# Substitutions in an antibody Fv modelled against a Streptomyces WGR domain-containing protein

The target was a WGR domain-containing protein from Streptomyces, or possibly one domain of it.

Target sequence: MKLLVEIEGQTHPLNRVFWVRYAPSGCAVGSLMGEHAASPEQAHKEFTSRQRDRERELRQGYRHELVTKEQWQTTVRPCFTGNCEHAAAA

Starting Fv, numbered sequentially along each chain: VH: EVQLVQSGAEVKKPGSSVKVSCKASGGTSDNYAISWVRQAPGQGLEWMGVIIPIVDMANYAQKFQGRVTITADESTSTAYMELSSLRSEDTAVYYCARREIKRIDKMPLEYWGQGTLVTVSS VL: NFMLTQPHSVSESPGKTVTISCTRSSGSIGDNDVQWYQQRPGSAPTTVIYDNSKRFSGVPDRFSGSIDSSSNSASLTISGLKTEDEADYYCQSYESRRMNIVFGGGTKLTVL

Structure prediction before any mutation:
Amino acid sequence: MKLLVEIEGQTHPLNRVFWVRYAPSGCAVGSLMGEHAASPEQAHKEFTSRQRDRERELRQGYRHELVTKEQWQTTVRPCFTGNCEHAAAA
Amino acid sequence: EVQLVQSGAEVKKPGSSVKVSCKASGGTSDNYAISWVRQAPGQGLEWMGVIIPIVDMANYAQKFQGRVTITADESTSTAYMELSSLRSEDTAVYYCARREIKRIDKMPLEYWGQGTLVTVSS
Amino acid sequence: NFMLTQPHSVSESPGKTVTISCTRSSGSIGDNDVQWYQQRPGSAPTTVIYDNSKRFSGVPDRFSGSIDSSSNSASLTISGLKTEDEADYYCQSYESRRMNIVFGGGTKLTVL
């Protein structure tokens, strides 16, 4: 059975999309195959196992979002290859 | 269980290129990463790069950027590493290593090929 | 960039316990999971520990991994040493903002 999600008004199977973990700066710092979580909260648990750490990260502005393959290739890949424009927030 | 079989040993002249293959068996998932790691005689392991076909991404260590190309042919379950402009210091055993992935940002090397000796000499 | 520093060699008697260290020069070891690989002479590496402390399939429970955030280091501990454990051991971790991986320099374990 395939779970379905909506991204930008279009329906996608979870096994065709990707969770992305964004730092407060907007830089992509983690990614997970879509089928391994059904919600932003479940995706967050895959990256950060302790609840207190997850609560802190939410306050800091960490986000977990689904993206399509095209969005991954254009907006996420640069962060993973060191070719992004995100500067350190400090 | 995944098994990785690499192409045979090669002897190359400086300035030429080598392309090493890595064929997987026993894997059924499109969700995998193939890394290439080399080891010069008597030296440690050195990561060269990775391909993740599901997102059409290859990423290379800075040292090899511009000389290495990693590709995959999913129809034959085979990955390739091509290293150009060979020098004597490229003499090494070249390993492929595969992981079925859950997280794209992690690449533990779970299964290793047997290694391919590439000798670069005049 | 960062380095993973391992002792060049360690030795211990059969039946004893050895710990191999892996110290990260910059960035947090706690945010960048550590793997351990075993390589016997003339053979390809094999995976022993992944994600800091998880044993790979078929690895005996006398192999264990841990991290210590205060010293920014990881450790591979092998108890009940056997002569078959004689090998080179490599730690490996990740660059924080890239998908690049880095190996430690390797540790030769001799079982006396």

All structures and outcomes were computed by predicting and scoring the interface, and none was confirmed by experiment.

## The heavy-chain loops

Trial 1 introduced H:p.Val55Glu into CDR-H2 and was computed to be unfavorable against the starting design, which remained the reference, or best design so far. (H: and L: mark the binder's heavy and light chains; target residues carry no prefix.) H:Val55 lay against Phe18 and Trp72, with its backbone hydrogen-bonded to Gln73 and Arg77. Glutamate still touched both rings, but the bond to Arg77 was lost and neighboring H:Ile54 parted from Met33. A carboxylate is costly to remove from water and probably suited this aromatic surface poorly.

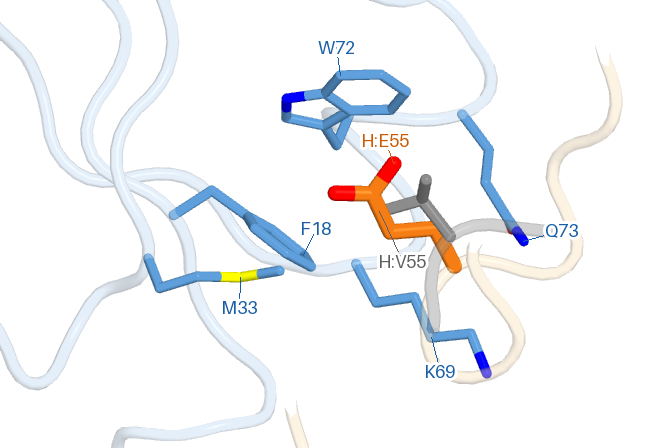
H:p.Val55Glu is shown with the old side chain in gray, the new one in orange, and target Phe18, Met33, Lys69, Trp72 and Gln73 in blue. Here and below, any dashes link polar atoms that lie close in one sampled model; the description keeps to bonds found in a majority of the models.

In trial 2, H:p.Arg103Tyr in CDR-H3 was predicted to improve binding. Arginine had contacted only Phe47, whereas tyrosine also reached Leu32 and Glu46 and formed hydrogen bonds to the backbone and side chain of Glu46. A ring tipped with a hydroxyl appeared to match a site with both nonpolar and polar partners. This variant became the reference.

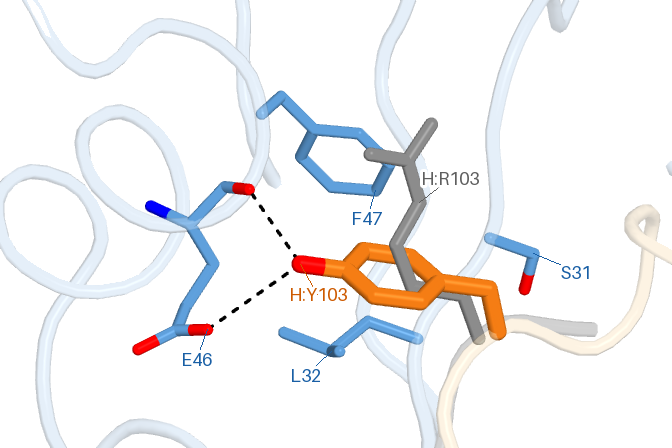
H:p.Arg103Tyr is shown with target Ser31, Leu32, Glu46 and Phe47.

Trial 3, H:p.Asp30Glu in CDR-H1, left predicted binding essentially unchanged. Neither acidic side chain made a persistent contact with the target, so the added methylene had no evident role. The substitution was not kept.

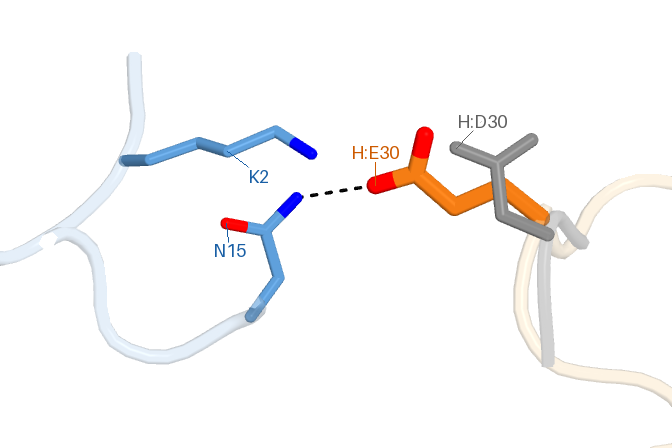
H:p.Asp30Glu is shown with target Lys2 and Asn15.

With H:p.Met57Phe in CDR-H2, the trial 4 variant was predicted to bind more tightly. Phenylalanine preserved the contacts of methionine with Trp72 and Arg77 and extended them to Thr81. Its flat, less flexible side chain may have covered this helical surface more effectively. The reference now carried H:p.Met57Phe + H:p.Arg103Tyr.

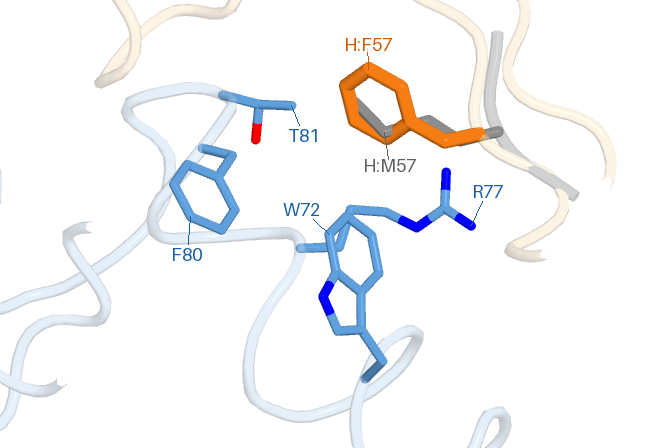
H:p.Met57Phe is shown with target Trp72, Arg77, Phe80 and Thr81.

At the same position, H:p.Phe57Thr was inferior by the score in trial 5. Threonine stayed against Trp72 and Arg77 and gained a hydrogen bond to Arg77, but it fell short of Thr81, which H:Asn59 touched instead. The new polar interaction apparently did not repay the loss of the ring's broad surface, and H:Phe57 was retained.

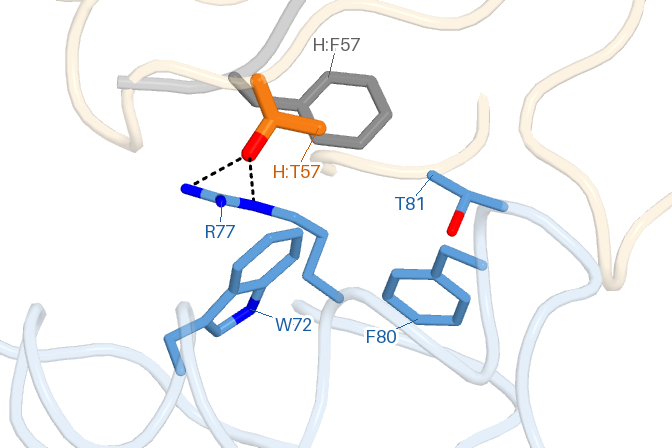
H:p.Phe57Thr is shown with target Trp72, Arg77, Phe80 and Thr81.

Trial 6 placed H:p.Lys102Leu in CDR-H3, and predicted binding was greatly reduced. Besides resting against Leu32 and His36, H:Lys102 had formed a salt bridge with Glu46 and a main-chain hydrogen bond with Met33. Leucine kept only the contacts with Leu32 and His36, and a new contact between H:Phe57 and Phe80 did not compensate. Leucine thus seemed able to replace the aliphatic stem of lysine but not its charged tip, which may also have helped to hold the loop's backbone in place. The reference kept its lysine.

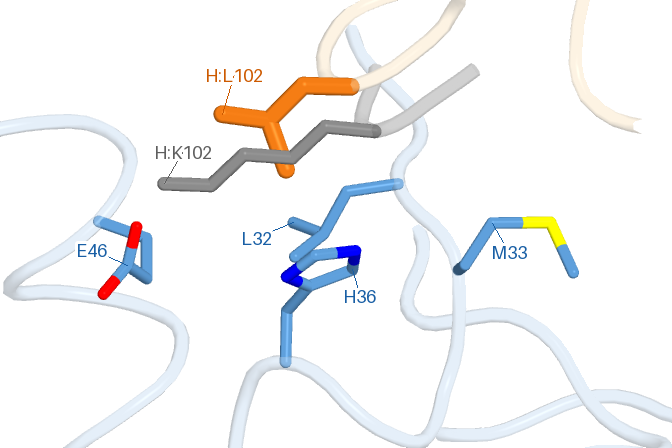
H:p.Lys102Leu is shown with target Leu32, Met33, His36 and Glu46.

## The Trp72 surface and surrounding loops

In trial 7, L:p.Met99Phe in CDR-L3 was predicted to impair binding and was discarded. Methionine touched Phe80, while phenylalanine touched both Phe80 and Trp72, so the contacts did not explain the decline. One possibility was that a flexible side chain fitted beside these rings more easily than another rigid ring.

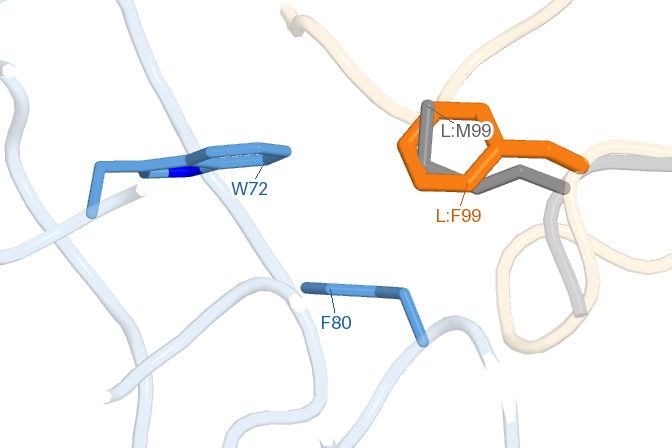
L:p.Met99Phe is shown with target Trp72 and Phe80.

H:p.Pro108Tyr in CDR-H3 was computed to be about neutral in trial 8. Neither proline nor tyrosine engaged the target consistently, which probably explained the tolerance of so different a side chain. A main-chain hydrogen bond appeared between L:Arg97 and Gly82 without a clear benefit, and the reference stood.

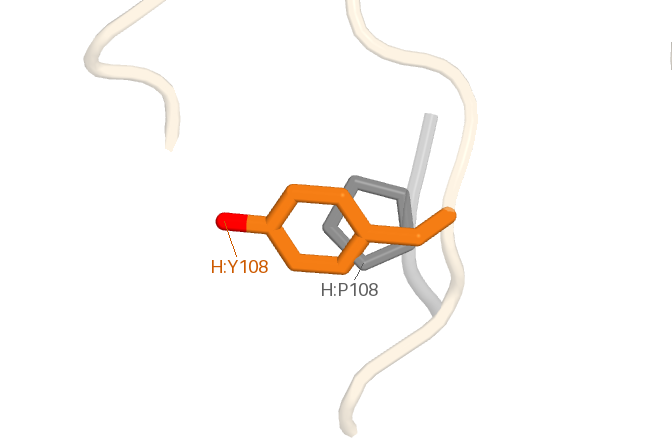
H:p.Pro108Tyr is shown with no target residue near enough to be drawn.

The trial 9 variant, H:p.Phe57Trp, was predicted to bind more weakly. Tryptophan met Trp72, Arg77 and Thr81 just as phenylalanine had, but the backbone of adjacent H:Asp56 lost its hydrogen bond to Arg77. The bulkier indole may have displaced CDR-H2 without reaching any new partner. Phenylalanine stayed, having been preferred to a flexible, a smaller and a larger side chain.

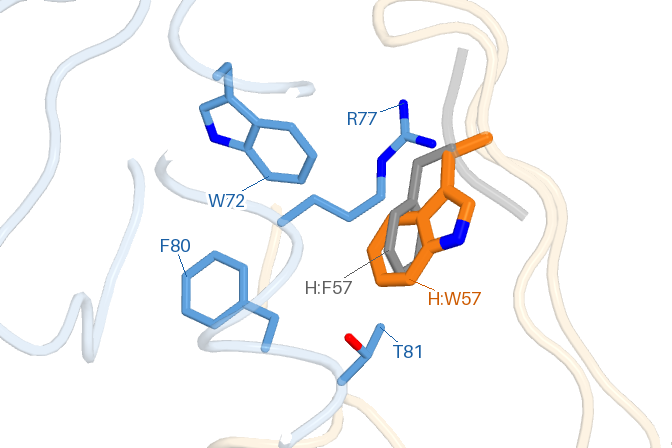
H:p.Phe57Trp is shown with target Trp72, Arg77, Phe80 and Thr81.

Trial 10, H:p.Val55Asp, was computed to be strongly unfavorable. Aspartate kept the Phe18 contact and the backbone hydrogen bonds to Gln73 and Arg77, but no longer reached Trp72. The disturbance spread along CDR-H2: H:Ile54 left Phe18, and H:Asp56 lost its own hydrogen bonds to Gln73 and Arg77. As with glutamate, a charge beside aromatic rings was the likely cause, and the shorter aspartate may have been less able to turn it toward water. Valine was retained.

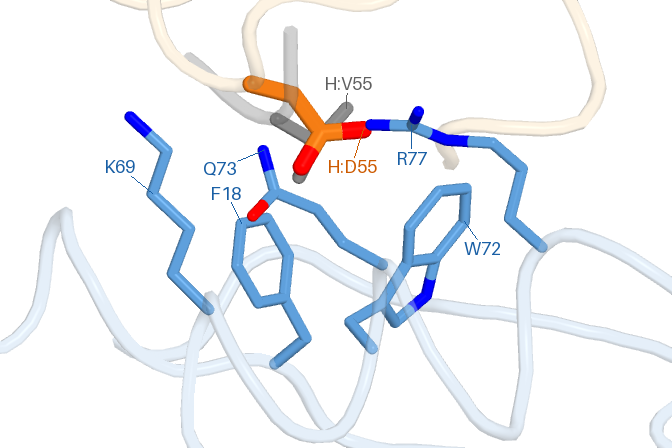
H:p.Val55Asp is shown with target Phe18, Lys69, Trp72, Gln73 and Arg77.

## CDR-L3 and the middle of CDR-H3

The charge reversal L:p.Arg97Glu in CDR-L3 reduced predicted binding in trial 11 and was not adopted. Both side chains lay against Val29, so the contacts offered no explanation. A longer-range electrostatic effect was possible, although the arginine had no salt-bridge partner on the target.

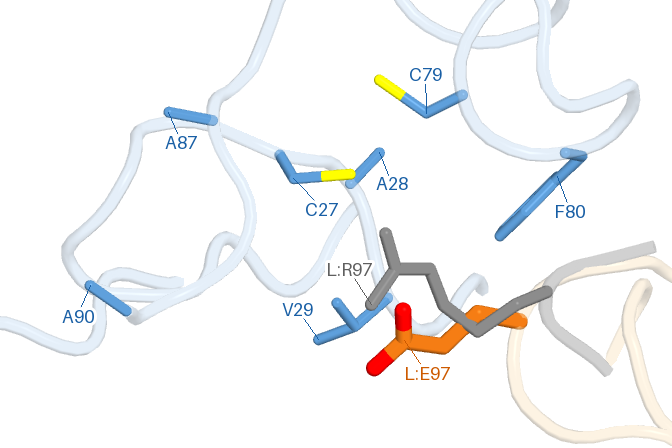
L:p.Arg97Glu is shown with target residues including Cys27, Ala28, Val29, Cys79 and Phe80.

In trial 12, L:p.Arg97Lys was roughly equivalent to the reference by the score. Lysine gave up Val29 and only grazed Cys27, Ala89 and the stretch from Cys79 to Gly82, while H:Asn31 lost its contact with Met33. Together with the glutamate result, this suggested that the charge at this position mattered more than the Val29 contact. Arginine remained in the reference.

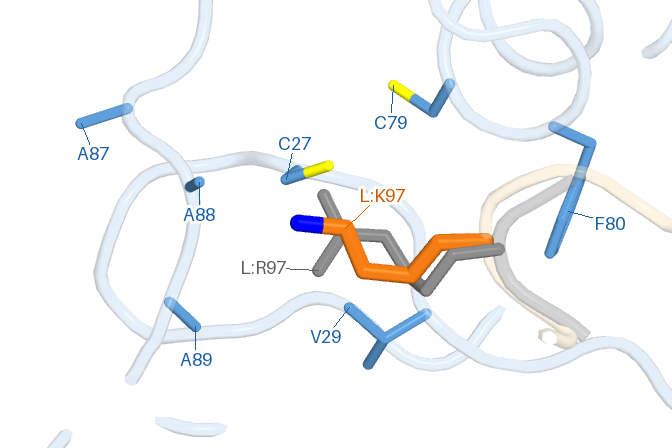
L:p.Arg97Lys is shown with target residues including Cys27, Val29, Cys79, Phe80 and Ala89.

Trial 13 introduced H:p.Ile104Asn into CDR-H3 and was predicted to impair binding severely. H:Ile104 had nestled among Phe18, Ser31, Met33 and Trp72, its backbone hydrogen-bonded to that of Ser31. The asparagine variant could not be placed reliably on the target, so its contacts could not be assigned. Because the two side chains are broadly similar in size, the likely cause was a polar amide at a largely hydrophobic anchoring site. Isoleucine was kept.

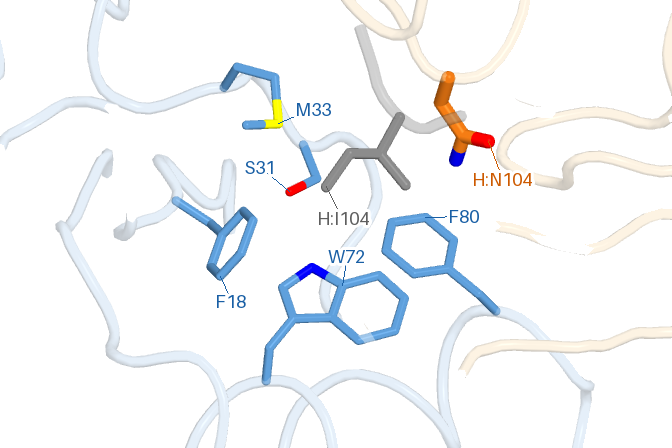
H:p.Ile104Asn is shown with the variant superposed on the reference pose, beside target Phe18, Ser31, Met33, Trp72 and Phe80.

With H:p.Tyr103Leu, the trial 14 variant was predicted to bind much more weakly. Leucine still touched Leu32 and Phe47 but lost every interaction with Glu46. Farther along the loop, H:Ile104 left Phe18 and H:Asp105 lost its hydrogen bond to the Ser31 backbone. New contacts of H:Phe57 with Phe80 and of L:Arg97 with Ala88 did not offset these losses. Nonpolar contact alone seemed insufficient here, and the tyrosine, which was retained, may also have helped to position its neighbors.

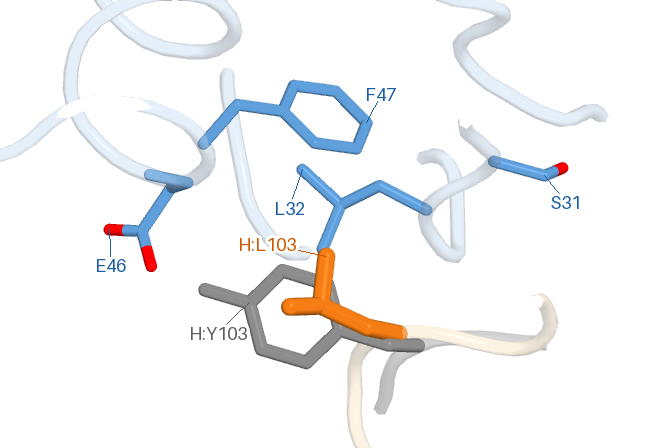
H:p.Tyr103Leu is shown with target Ser31, Leu32, Glu46 and Phe47.

L:p.Arg98Gly in CDR-L3 proved inferior by the score in trial 15. In the reference, arginine only brushed Phe80, and glycine made similarly faint contact with Cys79, Phe80 and Gly82. These marginal contacts did not account for the result. Glycine may have loosened the loop, or the positive charge may have been useful at a distance. The reference was unchanged.

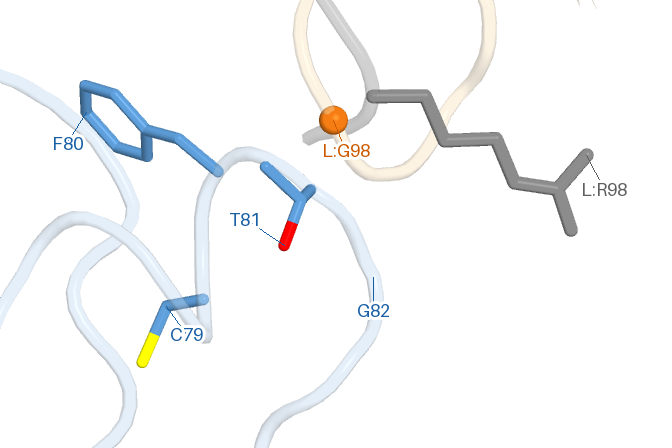
L:p.Arg98Gly is shown with target Cys79, Phe80, Thr81 and Gly82.

## CDR-H2 and the Phe47 site

After H:p.Ala58Thr in trial 16, predicted binding was about the same. This CDR-H2 position went from a glancing contact with Arg77 to a backbone hydrogen bond with it. Such a bond can yield little when it merely replaces one to water, which may have been the case here. The substitution was not carried forward.

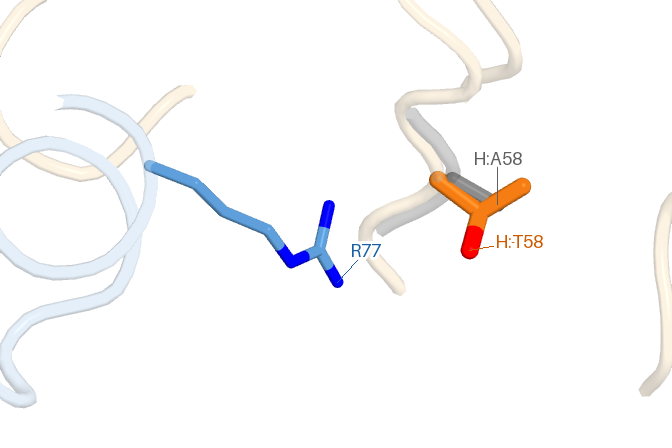
H:p.Ala58Thr is shown with target Arg77.

Trial 17, H:p.Tyr103Glu in CDR-H3, was far inferior by the score. The binder shifted on the target, and glutamate kept the Phe47 contact but exchanged Leu32 and Glu46 for a salt bridge with Arg21. H:Ile101 lost its contact with Met33, and the hydrogen bonds from the H:Lys102 backbone to Met33 and from H:Asp56 to Gln73 disappeared. In the new pose, H:Phe57 and H:Ile104 reached Phe80 and L:Arg97 reached Cys27. Repulsion from Glu46, together with the missing ring, plausibly drove a rearrangement that cost more than the new contacts returned. Tyrosine was retained.

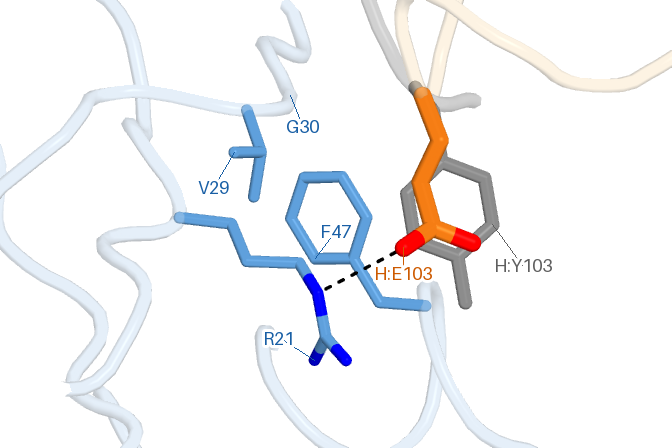
H:p.Tyr103Glu is shown with the reference binder superposed on the variant's pose, beside target Arg21, Val29, Gly30 and Phe47.

In trial 18, H:p.Val55Leu in CDR-H2 was computed to have no clear effect and was not adopted. Leucine maintained the contacts with Phe18 and Trp72 and the backbone hydrogen bond to Gln73, although the bond to Arg77 and the contact of H:Ile54 with Phe18 were lost. Glutamate had lost the same Arg77 bond and fared worse, which suggested that nonpolar character mattered more at this position than that bond.

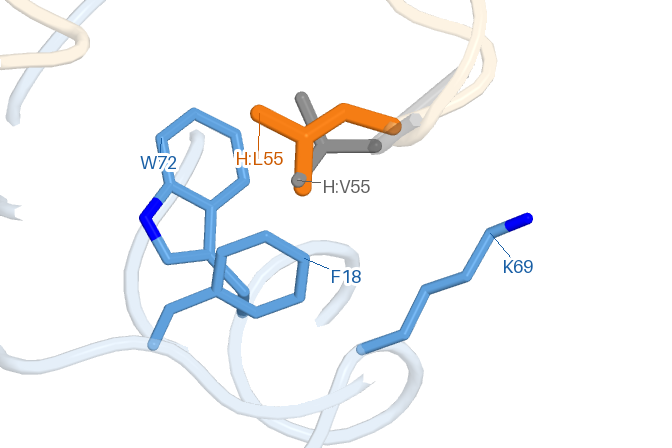
H:p.Val55Leu is shown with target Phe18, Lys69 and Trp72.

## The interface as a whole

The best design overall was the reference established in trial 4, H:p.Met57Phe + H:p.Arg103Tyr. It was predicted to bind far more tightly than the starting Fv, and its interface was modelled with confidence.

Final Fv: VH: EVQLVQSGAEVKKPGSSVKVSCKASGGTSDNYAISWVRQAPGQGLEWMGVIIPIVDFANYAQKFQGRVTITADESTSTAYMELSSLRSEDTAVYYCARREIKYIDKMPLEYWGQGTLVTVSS VL: NFMLTQPHSVSESPGKTVTISCTRSSGSIGDNDVQWYQQRPGSAPTTVIYDNSKRFSGVPDRFSGSIDSSSNSASLTISGLKTEDEADYYCQSYESRRMNIVFGGGTKLTVL

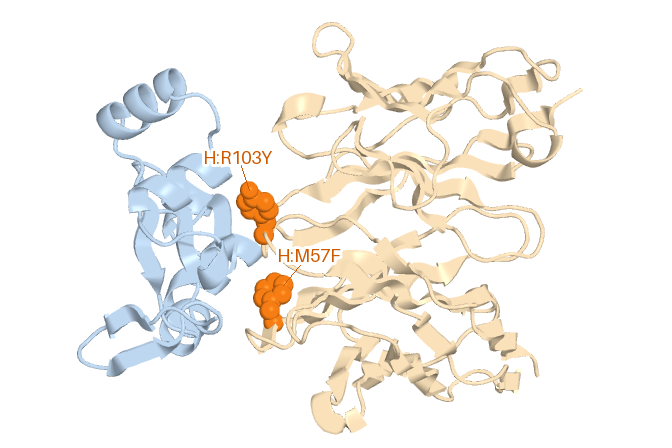
The final complex is shown with the target in pale blue, the binder in pale orange, and the side chains introduced by H:p.Met57Phe + H:p.Arg103Tyr as orange spheres.

The predictions favored an interface built on three consecutive CDR-H3 residues. H:Lys102 supplied a positive charge for Glu46, H:Tyr103 combined a ring against Leu32 and Phe47 with hydrogen bonds to Glu46, and H:Ile104 provided a hydrophobic anchor among Phe18, Met33 and Trp72. Main-chain hydrogen bonds tied this segment to the target strand at Ser31 and Met33.

In CDR-H2, the predictions favored an aliphatic side chain, H:Val55 or a leucine in its place, against Phe18 and Trp72, and the medium-sized ring of H:Phe57 across Trp72, Arg77 and Thr81. In CDR-L3, they favored keeping L:Arg98, L:Met99 and a positive charge at L:Arg97. The substitutions at H:Asp30 and H:Pro108, which lacked stable target contacts, offered no gain.

By these predictions, the changes most to be avoided were a polar replacement for H:Ile104, acidic replacements for H:Val55 or H:Tyr103, and leucine in place of either residue that engaged Glu46. An added ring, hydrogen bond or salt bridge was not enough by itself: both substitutions that improved predicted binding kept the position's existing target partners while reaching new ones.